# Side-chain changes in a minibinder against a B30.2/SPRY domain-containing protein

The starting design is a helical minibinder of 63 residues that rests mainly by its first and third helices on a B30.2/SPRY domain-containing protein from Percomorphaceae.

Target sequence, possibly one domain of the protein: PGGQELEAPDTSLTQVTRHKFEFLSVQPRLLNTRCLVISWFYCKTENNQTSMSVQLDASTSSSRLAVSSDRLQVRESAVRSAAPSEEPLAEWPYVLGYAIITAGRHYWEVEVSTNGGWRIGVMSESAPWKRRSHMSPGRGYWTLWKSSSCLWACTEEPTKLQRAAVPRLIGVYVDVGEGQVSFYDVDRRVHIYTFSDTFRCGVVPVFGHLDADTVLKIIPAEMSV

Starting binder sequence: GLSAEIKIIKIANEAYDYPENKDKYVALSKELLKKSNEKEREEVKELIKDFAYEQPHLKRVLQ

On binder helix 1, I9 lies against target W145, W152 and P158, while N13 and Y16 meet the target loop around H134. Binder E5 and D17 form salt bridges with target K160 and R139, respectively. On helix 3, L47 and F51 cover target W145, and Y53 and E54 reach a patch that includes target R64, P93 and Y94.

All structures and effects on binding are computed estimates, and none has been tested experimentally. Each trial alters the best design so far, called the template.

## Trial 1: N13→S

With N13→S, the binder is predicted to hold more loosely than the template. Serine still touches target H134, but its shorter side chain may fill the space beside that ring less well. Contacts also shift along helix 3, and the template keeps N13.

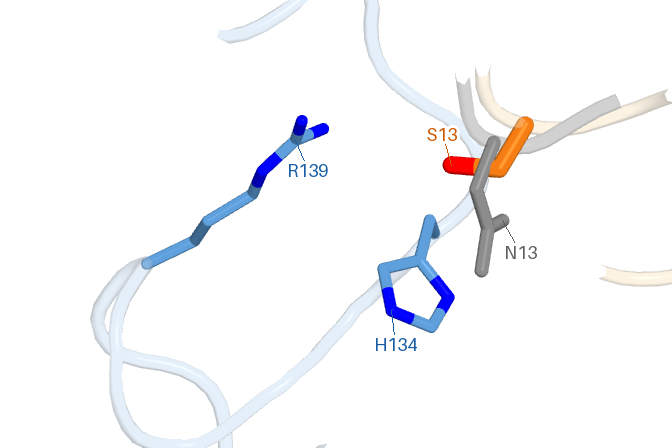
Binder N13→S is shown with the old side chain in gray, the new one in orange, and target H134 and R139 in blue. Each close-up shows one of several predicted models, with close polar atoms joined by dashes; the discussion ignores those that don't recur across predictions.

## Trial 2: E5→L

The E5→L variant is predicted to be a far worse binder than the template. Glutamate lies against target W152 and pairs with target K160, a charge interaction that leucine cannot supply. That loss is a plausible cause, although the variant cannot be placed reliably on the target.

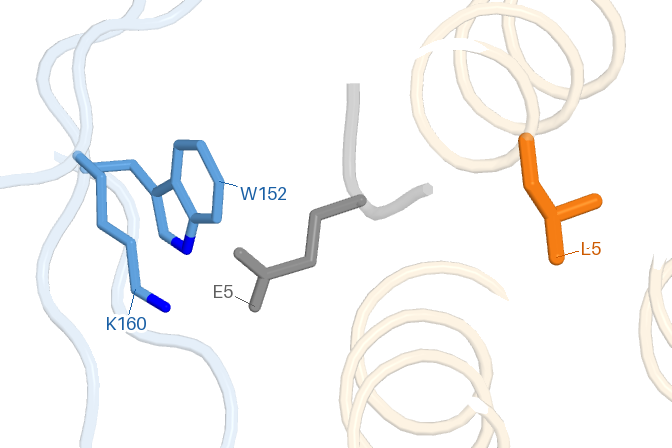
E5→L is overlaid on the template's pose, beside target W152 and K160.

## Trial 3: K49→M

Under K49→M, interaction with the target is expected to be favored. The lysine on helix 3 only grazes target L210, and methionine makes no lasting contact, so the gain has no direct explanation.

Elsewhere, binder D17 gains a hydrogen bond to the backbone of target H134 and binder L2 meets target E157, while binder D50 loses its hydrogen bond to target S147. The binder may be settling a little differently. M49 is carried forward.

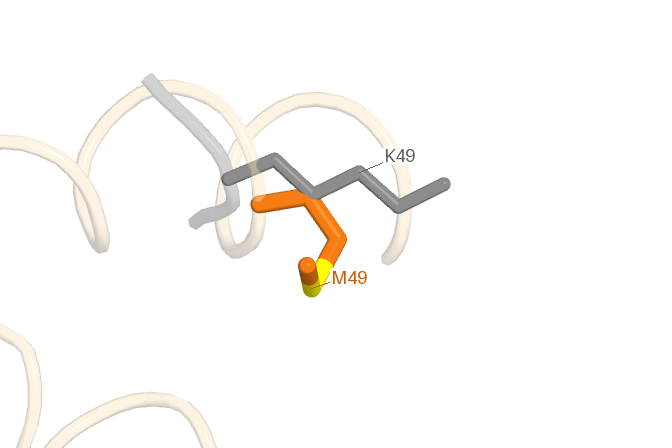
K49→M is shown with no target residue near enough to draw.

## Trial 4: D17→L and E46→P

Per the model, D17→L with E46→P probably impairs recognition severely. Leucine stays against target H134 but gives up aspartate's hydrogen bonds to it and the salt bridge to target R139. Proline loses glutamate's hydrogen bond to target S149 and may also distort helix 3. This trial alone cannot divide the cost between the changes, and neither is kept.

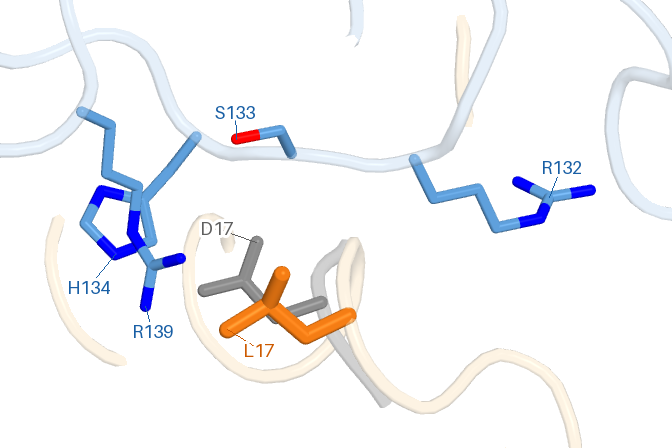
D17→L is shown with target R132, S133, H134 and R139.

## Trial 5: I6→R and R60→L

With I6→R and R60→L, predicted binding is far looser than the template's. Binder I6 sits at the fringe of target W152, E157 and P158, while R60, on helix 4, forms a salt bridge with target E86. The variant has no dependable placement. A bulky charge near the tryptophan, removal of the ion pair, or both could be responsible.

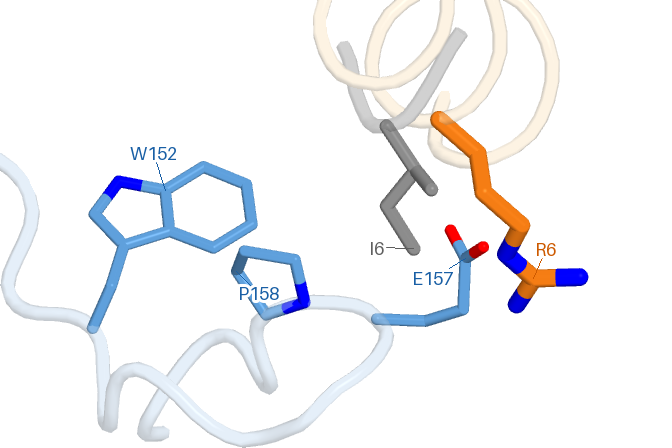
I6→R is shown with target W152, E157 and P158.

## Trial 6: I48→V

The I48→V variant is computed to be a much poorer binder. I48 has no persistent target contact, yet removing one methylene group leaves the binding arrangement uncertain. Interface contacts do not explain this, though isoleucine may support helix 3 through packing within the binder.

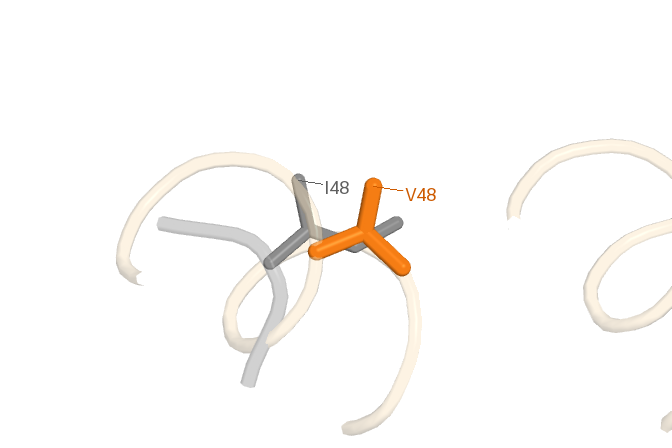
I48→V is overlaid on the template's pose, with no target residue close enough to draw.

## Trial 7: Y18→D and F51→L

Under Y18→D and F51→L, interaction with the target is predicted to be favored. Binder position 18 lies in a loop and has no steady target contact with either side chain. L51 rests on target W145, as phenylalanine does, and nearby binder L47 now also reaches target W152. Contacts with target E87 and L89 are lost.

The smaller leucine may let helix 3 fit the tryptophans better, but its effect cannot be separated from that of D18. Both changes join M49 in the template.

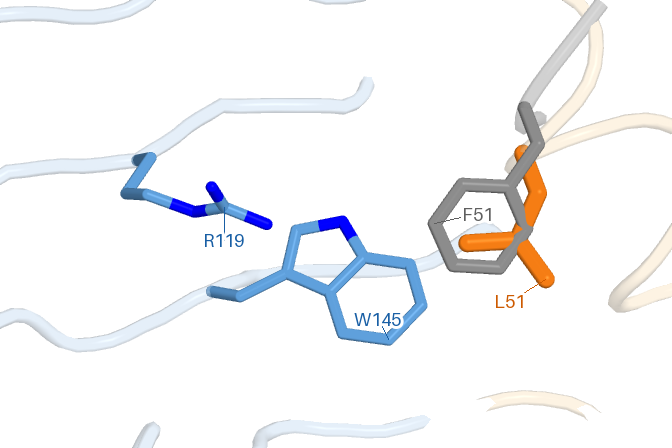
F51→L is shown with target R119 and W145.

## Trial 8: E46→N and Y53→F

In the model, E46→N with Y53→F probably leaves recognition intact. N46 lets go of target S148 and S149. F53 retains tyrosine's contacts with target R64, L210 and D211, adds target H209, and makes a backbone hydrogen bond to R64. The tyrosine hydroxyl seems dispensable, although the changes could offset each other. The template stays as it is.

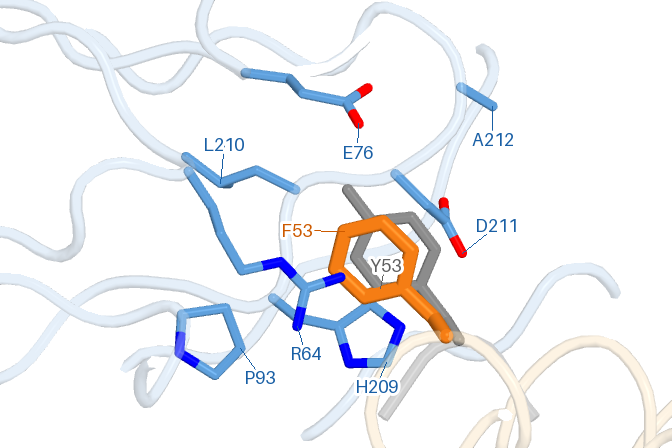
Y53→F is shown in the target patch that includes R64, H209, L210 and D211.

## Trial 9: L2→K and L51→V

With L2→K and L51→V, predicted binding is on par with the template. Lysine, in the binder's N-terminal loop, loses leucine's contact with target E157, while valine still meets target W145. A smaller aliphatic side chain appears sufficient at position 51, at least in this pairing. Neither change is adopted.

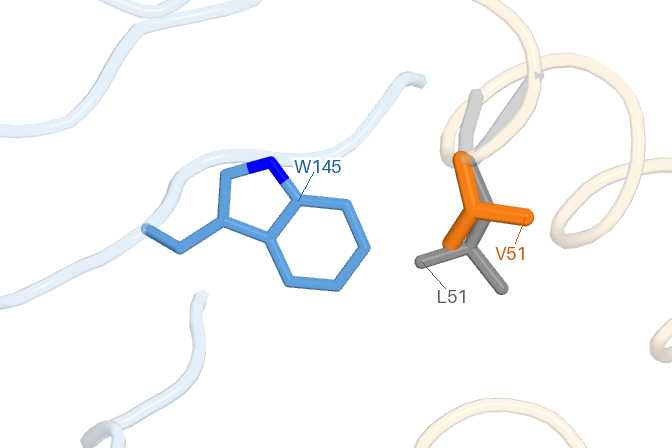
L51→V is shown with target W145.

## Trial 10: L47→F and Y53→M

The variant carrying L47→F and Y53→M is predicted to bind far worse. In the template, L47 lies against target W145 and W152, and Y53 against target R64, L210 and D211. No reliable arrangement emerges for the variant. Crowding at the tryptophans and loss of the flat ring at position 53 are both possible causes.

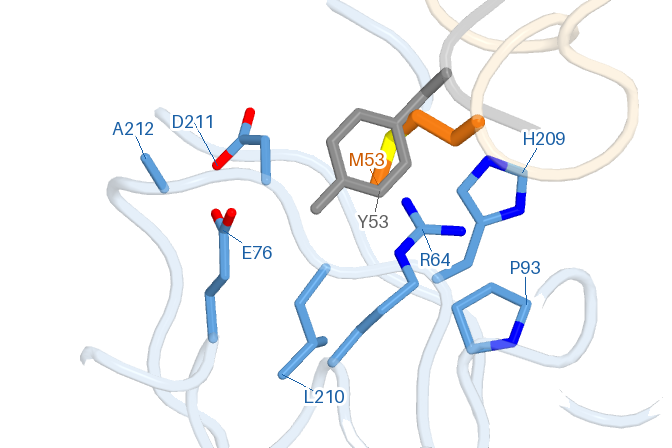
Y53→M is shown among target residues including R64, P93, L210 and D211.

## Trial 11: L2→I and L51→F

Under L2→I and L51→F, the interaction is expected to be disfavored. I2 keeps the contact with target E157, and F51 that with target W145, but binder L47 no longer reaches target W152. This mirrors trial 7 and suggests that a ring at position 51 hinders neighboring packing, though neither trial isolates it. Both leucines stay.

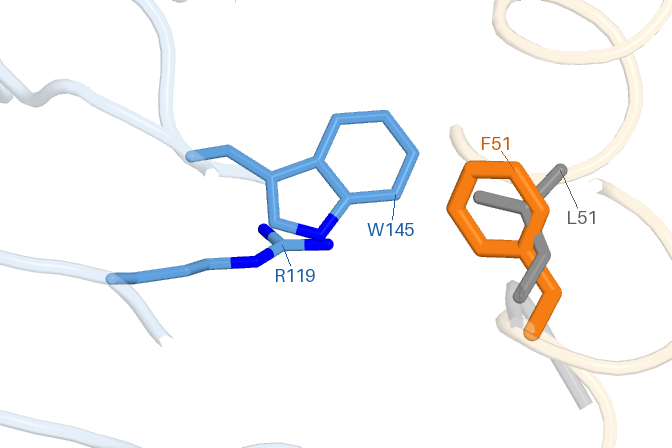
L51→F is shown with target R119 and W145.

## Trial 12: N13→L

According to the model, N13→L probably weakens recognition greatly. Asparagine sits against target H134, whereas the leucine variant cannot be positioned with confidence. Leucine is similar in size but nonpolar, and the small, polar serine also fares worse, so this site may need both the reach and the polarity of the amide.

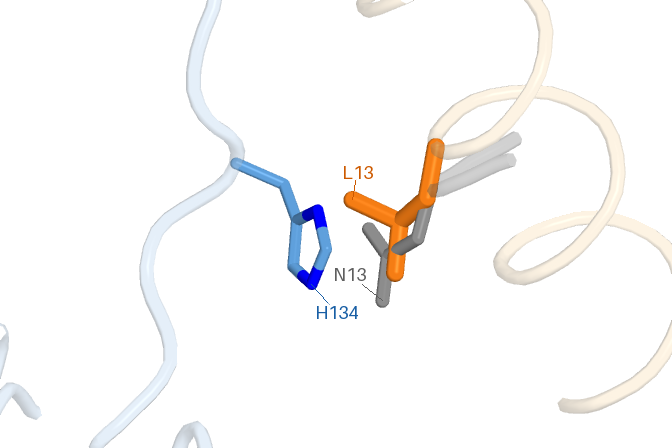
N13→L is shown with target H134.

## Trial 13: D17→L

With D17→L alone, modeled binding is far looser than the template's. Leucine touches target H134 and R139 but replaces neither the hydrogen bonds to the histidine nor the salt bridge to the arginine. Binder E46 also loses its hydrogen bond to target S149. Nonpolar contact appears a poor substitute for the carboxylate, and this change could suffice to explain trial 4.

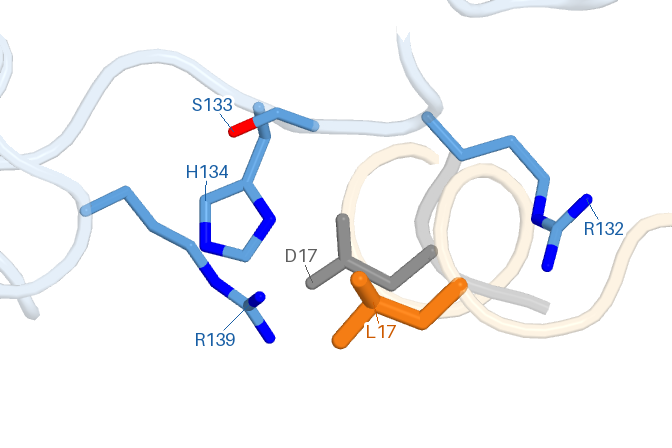
D17→L is shown beside target R132, S133, H134 and R139.

## Trial 14: I9→F and L51→Y

The variant with I9→F and L51→Y is computed to be a far weaker binder. In the template, I9 fits against target W145, W152 and P158, and binder L51 shares W145. Larger rings may overfill this region, but the variant's placement is too uncertain to confirm that or to implicate one change.

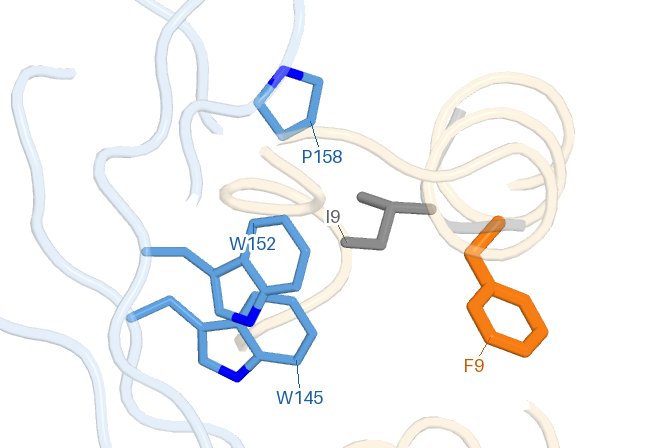
I9→F is overlaid on the template's pose, beside target W145, W152 and P158.

## Trial 15: E46→A

Under E46→A, the interaction is expected to be essentially unaffected. Alanine merely brushes target S148 and loses the hydrogen bond to target S149. Consistent with trial 8, glutamate's contacts with this loop seem to add little, perhaps because water serves the serines equally well. The template retains E46.

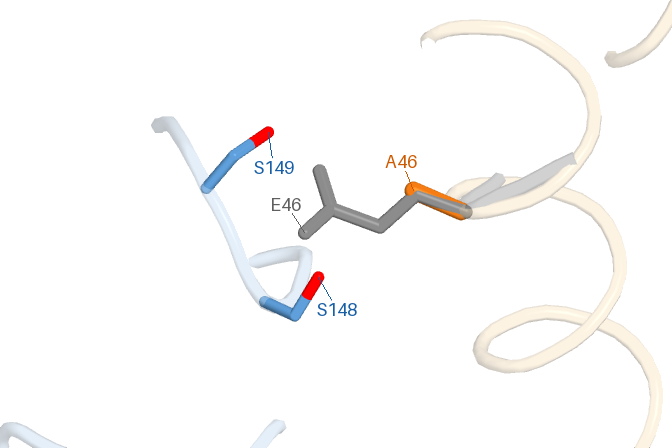
E46→A is shown with target S148 and S149.

## Trial 16: L47→F

Per the model, L47→F alone probably impairs recognition severely. Phenylalanine keeps leucine's contacts with target W145 and W152 and adds target C150, while binder L2 loses touch with target E157. The extra contact brings no net benefit, possibly because the ring is too bulky for the helices to seat properly. This change may also account for trial 10, which leaves the effect of Y53→M unresolved.

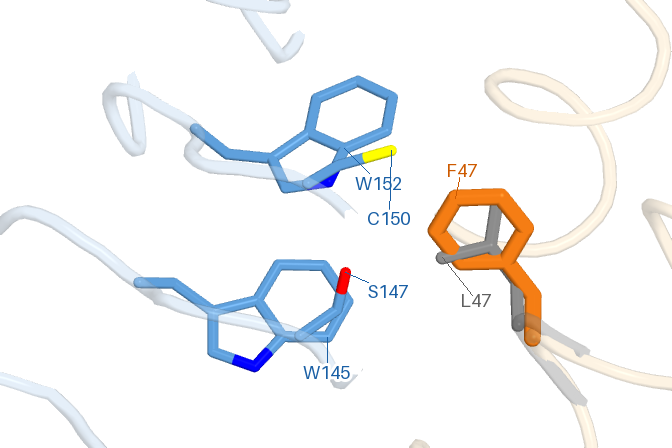
L47→F is shown with target W145, S147, C150 and W152.

## The design with Y18→D, K49→M and F51→L

The best design overall is the template from trial 7: GLSAEIKIIKIANEAYDDPENKDKYVALSKELLKKSNEKEREEVKELIMDLAYEQPHLKRVLQ

It carries Y18→D, K49→M and F51→L, has a confidently modeled interface, and is predicted to bind far better than the starting design.

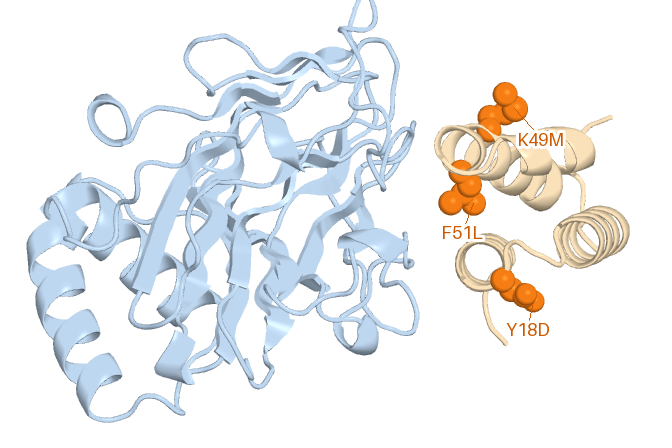
The final complex is shown with the target in pale blue, the binder in pale orange, and the side chains changed by Y18→D, K49→M and F51→L as orange spheres.

## What the target wants from a binder

The predictions favor aliphatic side chains over target W145 and W152: isoleucine at binder position 9, leucine at 47, and leucine or possibly valine at 51. They argue against phenylalanine at 47 and, on the evidence of paired changes only, against rings at 9 and 51.

Around this patch they favor polar partners, with binder E5 facing target K160, N13 against target H134, and D17 engaging target H134 and R139. Leucine at any of these three positions is strongly disfavored. Binder Y16, D50 and E54 also line the interface but are not varied.

Binder position 53 appears to accept tyrosine or phenylalanine, and position 46 tolerates alanine. Away from direct contact, the predictions favor methionine over lysine at 49 and weigh heavily against shortening I48 to valine.